Interviewer: What chemical problem does this site pose? The target is a plasmid stabilization system protein from Terriglobia, possibly one domain of it, and its site mixes oily side chains with both kinds of charge, across helices and strands.

Target sequence: MKIEFLPRAEGDIIRQFRYYLVEQEAPMTAMRFREAVIESVKHLQPHPPIGSLFPGSIPGLRSWPVKGFEMIRIYYFEAPGCLRVVRVLHGKREVRRILKWEE

Starting nanobody: QVQLQESGGGLVQAGGSLRLSCAASGSILRPLDTGWYRQAPGKQRELLASILNPDYTYYADSVKDRFTISRDNAKNTVYLQINSLKPEDTAVYYCNSFGKTKGWTLLDYWGQGTQVTVSS

Predicted complex (target, then binder):
Amino acid sequence: MKIEFLPRAEGDIIRQFRYYLVEQEAPMTAMRFREAVIESVKHLQPHPPIGSLFPGSIPGLRSWPVKGFEMIRIYYFEAPGCLRVVRVLHGKREVRRILKWEE
Amino acid sequence: QVQLQESGGGLVQAGGSLRLSCAASGSILRPLDTGWYRQAPGKQRELLASILNPDYTYYADSVKDRFTISRDNAKNTVYLQINSLKPEDTAVYYCNSFGKTKGWTLLDYWGQGTQVTVSS
């Protein structure tokens, strides 16, 4: 099964890394964050349905916390032969607005 | 897919200098955020310097005045100039690139490392 990071998910990861590195001046945290995202996605790869279903406009969207950074969640869905990471987002309230979740 | 190859390491006397190179090959769509790391035996890997798009550079305090990171986009190569070397700088030096490339791969790419050994 291939792993694909969609452009907005890539951007999310880069912005969070730069936040830790530049604004927080925390290079160890920045390194650990990127490692944790990759490890967490690899953990999902053999069993994508282990993530919680996230109701909204994207059918089959699931979420999974980044290990060691549990305020940050990976939003993904399974496509034929591929796990697609849609977003990597901090904070519960922003997720509804960003993913156009209807309540 | 992207491959990174470090070079320029070796044995050098204390006070000496080396220029390390990180050459990227493969399906690169745009310049990648690239960092230089090192790992000494028994220690954790540490970030030394990064060159981030568009034009931000980061240096760890431990190397700030001795190391310089630069990029040659025409060669897809990132350099680390390491000056005033001390025995404590002895380590394997790694480059890491991060960003999306063609071919549906992970975002995180590491080289195999180049040994730097500083004798007193």

Designer: A binder has to cover the oily parts without burying unpartnered charges. All structures and outcomes here are computed, not measured. Numbering runs sequentially along each chain, not by an antibody scheme. Every edit is to the nanobody, and each variant is compared with the template, the best design so far.

Interviewer: What about Leu52→Ile in CDR2, with Phe98→Ala and Leu107→Glu in CDR3?

Designer: Leu52 rests on target Arg18, Phe98 on target Ile13, Ile14 and Arg34, and Leu107 on target Phe5. The variant scores far below the starting design and has no reliable placement. Lost hydrophobic contact is a plausible cause, though no edit is isolated.

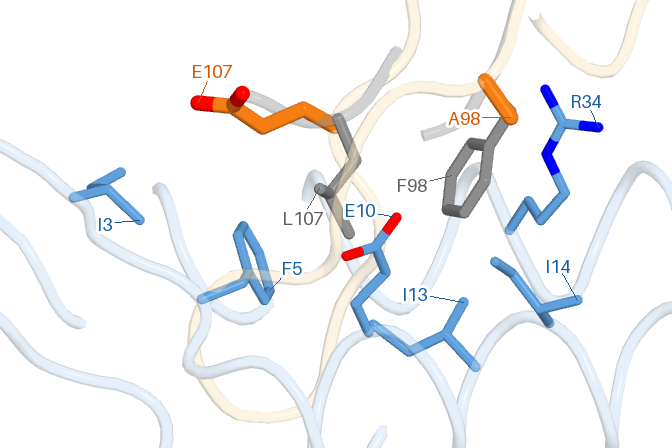
Phe98→Ala and Leu107→Glu overlaid on the template's pose near target Phe5, Ile13, Ile14 and Arg34, with old side chains gray, new ones orange and target residues blue. The close-ups each come from a single predicted structure, whose polar contacts are dashed; the text follows the consensus of the predictions, so the two can differ.

Interviewer: And Gly103→Asp, in CDR3?

Designer: Gly103 has no consistent target contact. The edit is predicted to diminish binding greatly, leaving no dependable pose. The contacts don't explain why.

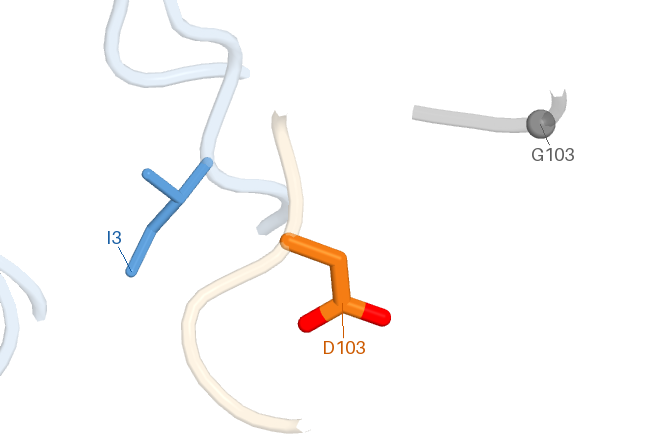
Gly103→Asp overlaid on the template's pose near target Ile3.

Interviewer: How do Leu52→Val, Phe98→His and Leu107→Ile fare together?

Designer: The old residues again cover target Arg18, the Ile13, Ile14 and Arg34 patch, and Phe5, respectively. The calculation strongly disfavors this set, and the docking becomes uncertain. Histidine keeps a ring but is more polar, which may suit the isoleucines poorly; the other edits could also contribute.

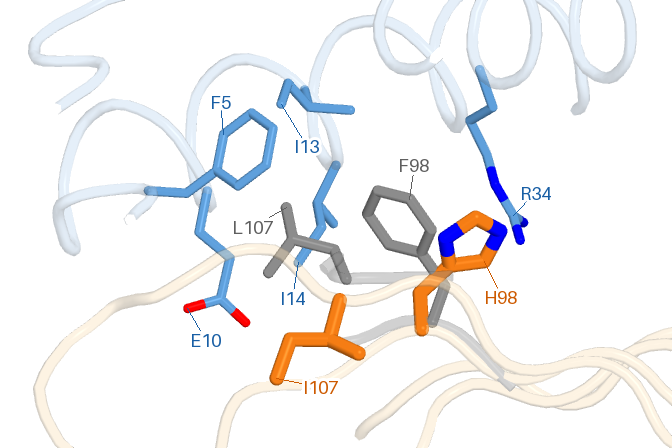
Phe98→His and Leu107→Ile overlaid on the template's pose near target Phe5, Ile13, Ile14 and Arg34.

Interviewer: What about Leu52→Ile, Pro54→Asp and Trp104→Gly?

Designer: Leu52 touches target Arg18, Pro54 in CDR2 has no steady partner, and Trp104 in CDR3 lies against target Glu4. The combination is predicted to boost binding and becomes the template.

Ile52 now meets target Phe17, Asp54 has no regular contact, and Gly104 forms a backbone-to-backbone hydrogen bond with target Phe5. Binder Leu32 gains contact with target Glu10 and Ile14, and binder Asp33 a salt bridge to target Arg34, while binder Lys100 loses its backbone bond to Glu10. Removing the bulky ring may let CDR3 approach the target strand, but the three edits share the credit.

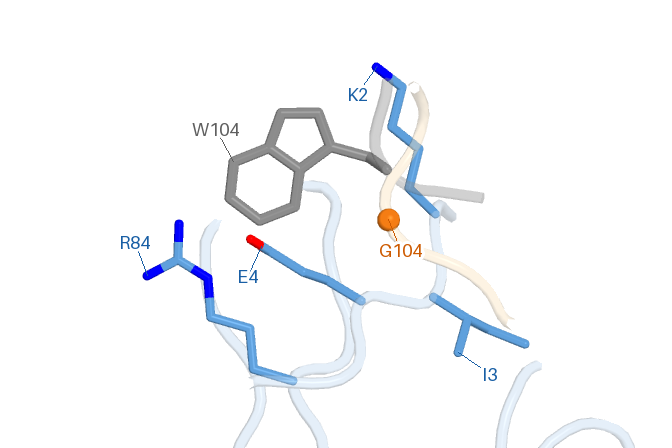
Trp104→Gly beside target Lys2, Ile3, Glu4 and Arg84.

Interviewer: What does Asn53→Arg do in CDR2?

Designer: Asn53 sits against target Ile14. The edit is predicted to be neutral, so the template stays. Arg53 keeps that contact and forms a salt bridge with target Glu10, but binder Arg30 loses its own. One ion pair apparently just replaces another.

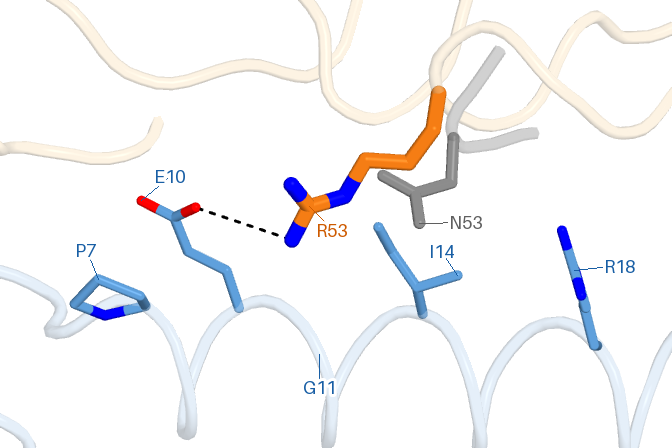
Asn53→Arg near target Glu10, Ile14 and Arg18.

Interviewer: And Ile52→Val, Phe98→Leu and Leu106→Val?

Designer: Ile52 contacts target Phe17, Phe98 now spans target Ile13, Arg34 and Ile38, and Leu106 in CDR3 leans on target Phe5. This variant scores far below the template, with no trustworthy pose. All three side chains remain hydrophobic but shrink, so they may no longer fill the interface.

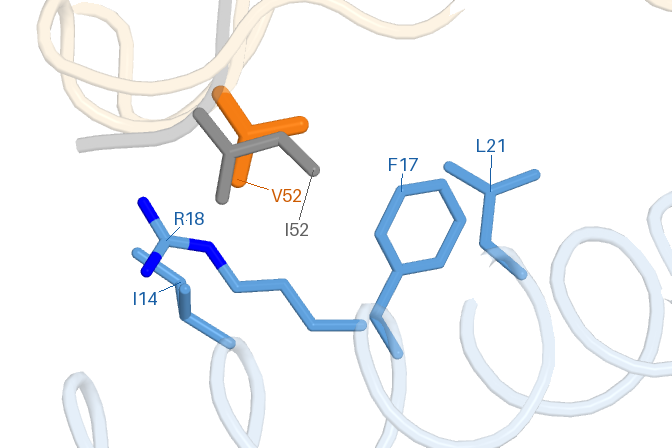
Ile52→Val near target Ile14, Phe17, Arg18 and Leu21.

Interviewer: How about Tyr58→Met, in CDR2?

Designer: Tyr58 lies on target Leu21. Methionine is predicted to diminish binding and is not kept. It still reaches Leu21, but a flexible chain probably covers it less well than a flat, rigid ring.

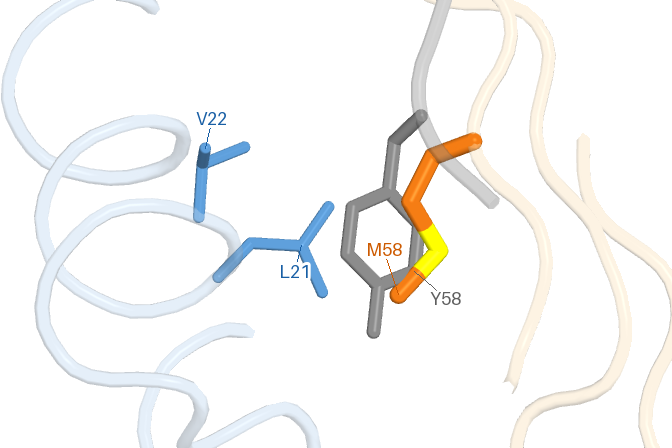
Tyr58→Met beside target Leu21 and Val22.

Interviewer: What happens with Asp108→Ser, in CDR3?

Designer: Asp108 forms a salt bridge with target Arg34 and also sits near target Glu35. The calculation favors serine, which joins the template. Ser108 only grazes target Arg34 and Ile38. Relieving the repulsion between two carboxylates seems to outweigh the lost bridge.

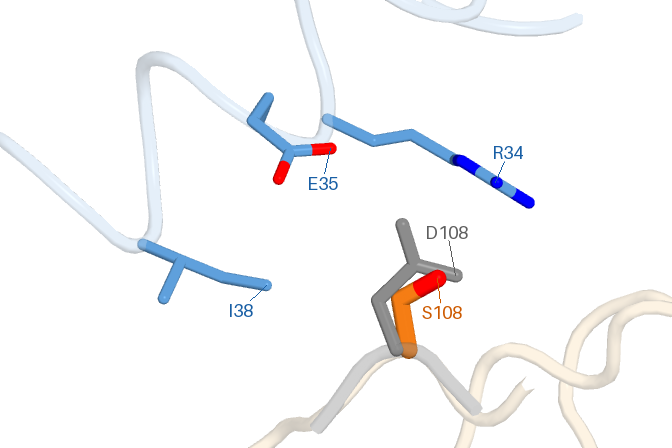
Asp108→Ser near target Arg34, Glu35 and Ile38.

Interviewer: And Thr105→Asn, in the same loop?

Designer: Thr105 lies against target Ile3, and their backbones share a hydrogen bond. The edit is predicted to be beneficial and is carried forward. Asn105 makes the same contacts, so they don't account for the gain.

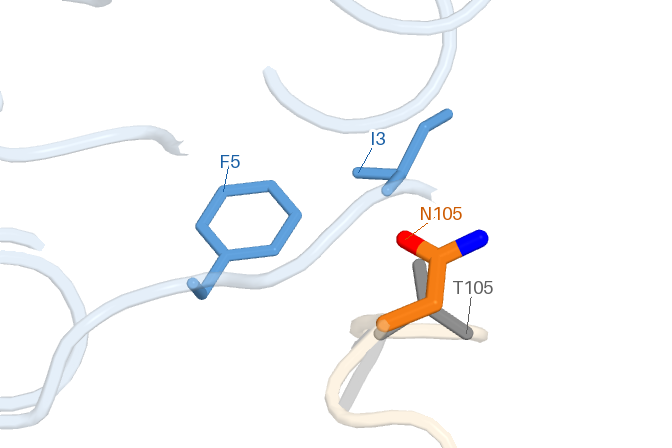
Thr105→Asn beside target Ile3 and Phe5.

Interviewer: What about Lys102→Arg, Gly103→Asp and Leu107→Gly, all in CDR3?

Designer: Lys102 has no lasting contact, Gly103 brushes target Lys2, Ile3 and Glu4, and Leu107 now just brushes target Ile38. The variant scores level with the template, which is retained. Arg102 stays unengaged, Asp103 skims Ile3, and Gly107 skims Ile38, so these positions look peripheral here. The earlier penalty for Asp103 evidently depends on context, perhaps the since-altered loop or the accompanying edits.

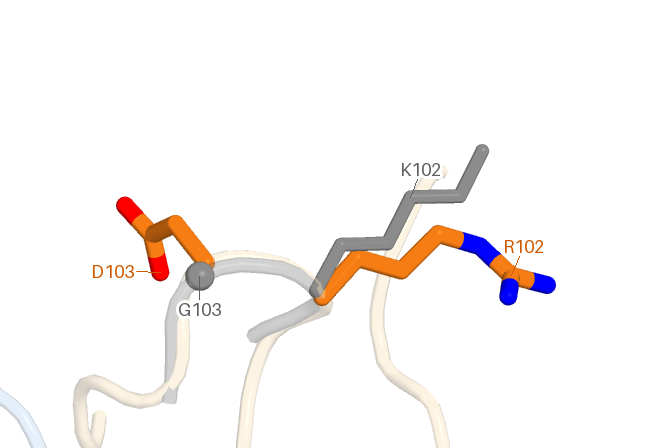
Gly103→Asp and Lys102→Arg, with no target residue close enough to draw.

Interviewer: What does Phe98→Ala do alone?

Designer: The ring covers target Ile13, Arg34 and Ile38. Its removal is predicted to be highly deleterious, and no convincing pose remains. This isolates position 98: a methyl group presumably cannot fill the space between two isoleucines and the arginine's long side chain.

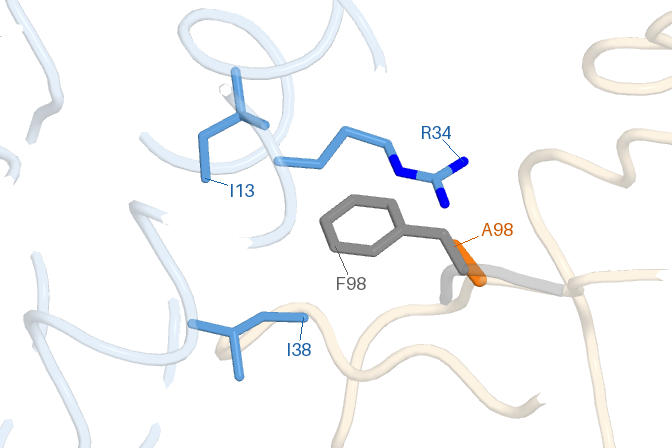
Phe98→Ala overlaid on the template's pose near target Ile13, Arg34 and Ile38.

Interviewer: How do Tyr58→Phe, Leu106→Met and Leu107→Ile fare?

Designer: Tyr58 covers target Leu21, Leu106 covers target Phe5, and Leu107 lightly touches target Ile38. Predicted binding is essentially unchanged, and the template stands. All three contacts persist and Met106 also reaches target Glu10, while binder Asp33 stops packing against target Arg34. Set beside the methionine result at 58, this suggests the ring there matters more than the hydroxyl.

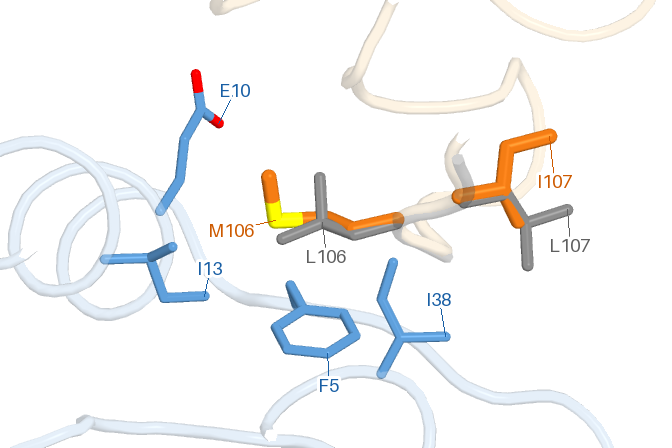
Leu106→Met and Leu107→Ile near target Phe5, Glu10, Ile13 and Ile38.

Interviewer: And Thr101→Leu, in CDR3?

Designer: Thr101 has no stable contact with the target. The calculation heavily disfavors leucine. Leu101 finds no partner either, but the backbone bonds from binder Gly104 to target Phe5 and binder Asn105 to target Ile3 vanish, as does binder Asp33's packing on target Arg34. Threonine may hold the loop in the shape needed to pair with the strand.

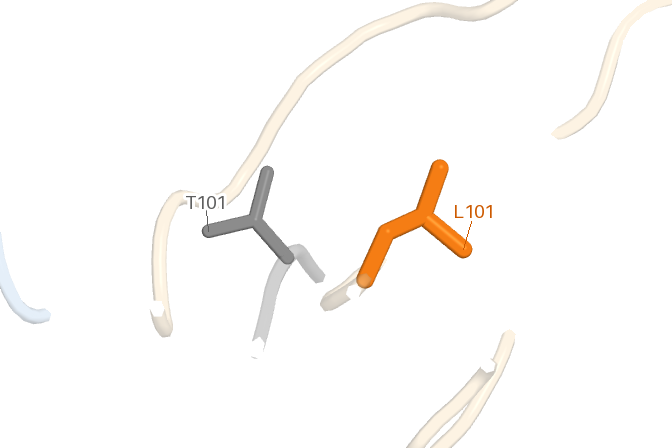
Thr101→Leu, with no target residue within drawing range.

Interviewer: What about Phe98→Leu, Lys100→Leu and Leu106→Pro?

Designer: Phe98 occupies the target's Ile13, Arg34 and Ile38 patch. Lys100 bonds to the backbone of target Phe5, and packs and forms a salt bridge with target Glu10. Leu106 rests on Phe5. Together the edits are predicted to diminish binding sharply.

The binder shifts: Leu98 moves to target Arg18, Pro106 moves to target Phe17, Leu21 and Met31, and Leu100 has no steady partner. Both strand-pairing bonds disappear, along with binder Leu32's contact with target Ile14. Losing a ring and a charge while constraining the backbone could each contribute.

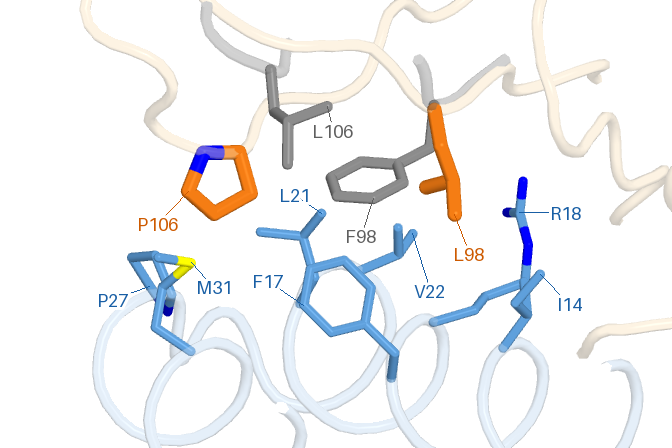
Phe98→Leu and Leu106→Pro near target Phe17, Arg18, Leu21 and Met31, with the old binder overlaid on the new pose.

Interviewer: And Leu29→Phe in CDR1, with Tyr56→Ser in CDR2 and Lys102→Arg?

Designer: Only Tyr56 has regular contacts, lying on target Arg18 and Val22. The variant scores above the template and replaces it. Ser56 hydrogen-bonds to Arg18, and binder Asp54 gains a salt bridge to that arginine. Phe29 and Arg102 remain unengaged, while binder Asp33 and Lys100 lose packing on target Arg34 and Glu10, respectively. The smaller serine may make room for polar partners around Arg18, though its effect isn't isolated.

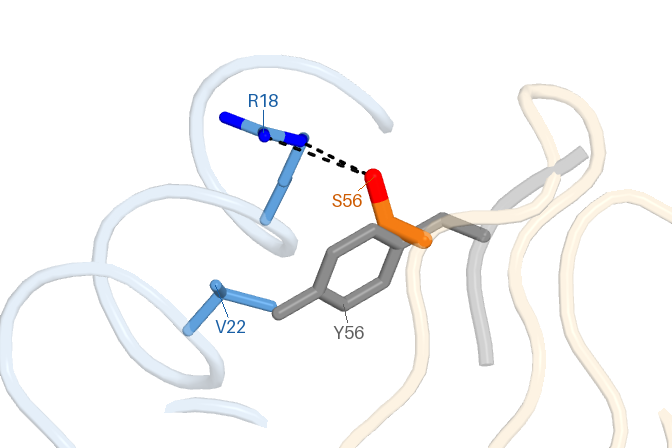
Tyr56→Ser beside target Arg18 and Val22.

Interviewer: What about Arg30→Ile in CDR1, with Gly103→Ala and Gly104→Ile?

Designer: Arg30 forms a salt bridge with target Glu10, Gly103 grazes target Ile3 and Glu4, and Gly104 bonds to target Phe5's backbone. The set is predicted to be strongly deleterious.

Ile30 loses contact, Ala103 skims Ile3, and Ile104 lies on Glu4 without the backbone bond, much as tryptophan did. Binder Lys100 regains packing on Glu10 but loses its bond to Phe5; binder Leu32 leaves Glu10, and binder Ser56 loses its bond to target Arg18. The missing charge and the bulk at 104 are both plausible causes.

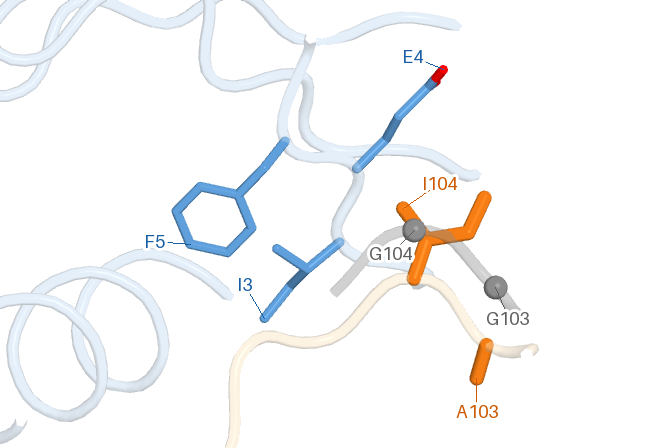
Gly104→Ile and Gly103→Ala near target Ile3, Glu4 and Phe5.

Interviewer: How does Leu106→Ile fare?

Designer: Leu106 sits on target Phe5. The calculation shows no real preference, so leucine stays. Ile106 keeps Phe5 and adds target Glu10, while binder framework residue Leu47 loses target Pro27. Similarly sized hydrophobic side chains seem interchangeable here.

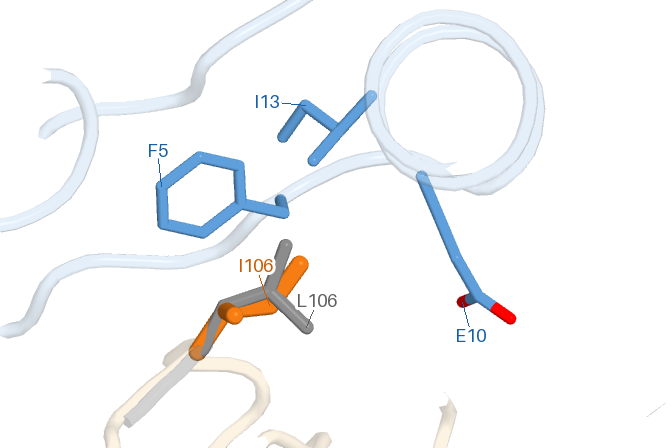
Leu106→Ile near target Phe5, Glu10 and Ile13.

Interviewer: Which design comes out best overall?

Designer: The one carrying Leu29→Phe, Leu52→Ile, Pro54→Asp, Tyr56→Ser, Lys102→Arg, Trp104→Gly, Thr105→Asn and Asp108→Ser. It scores far above the start, with a confidently predicted interface.

Its sequence: QVQLQESGGGLVQAGGSLRLSCAASGSIFRPLDTGWYRQAPGKQRELLASIINDDSTYYADSVKDRFTISRDNAKNTVYLQINSLKPEDTAVYYCNSFGKTRGGNLLSYWGQGTQVTVSS

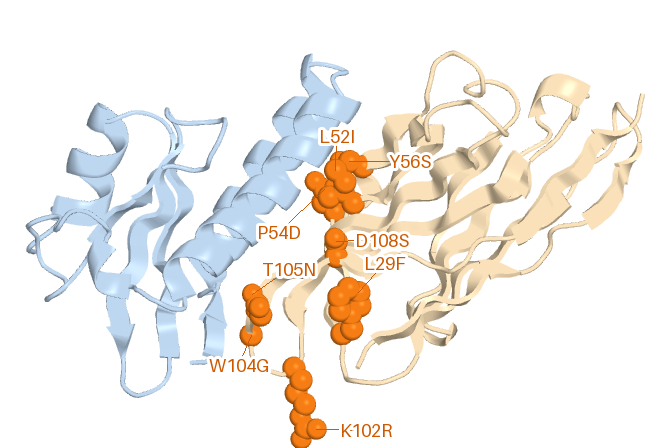
The whole final complex, with the target pale blue, the binder pale orange and side chains that differ from the start as orange spheres.

Interviewer: So what does this target want from a binder?

Designer: The predictions favor phenylalanine at binder position 98, over target Ile13, Arg34 and Ile38, and an aromatic ring at 58, over target Leu21. Medium-sized hydrophobic residues at 52 and 106 cover target Phe17 and Phe5. Binder Gly104 and Asn105 pair with the backbone of target Phe5 and Ile3, apparently supported by binder Thr101.

The favored design also gives the target's charges partners: binder Arg30 and Lys100 for Glu10, binder Asp54 and Ser56 for Arg18, and binder Asp33 and Asn96 for Arg34. A small, neutral serine at 108 suits target Glu35, to which it hydrogen-bonds in the final model.

The calculations argue against shrinking Phe98, replacing the ring at 58 with methionine, putting leucine at 101, placing an acid beside target Glu35 and, less conclusively, adding bulk at 104.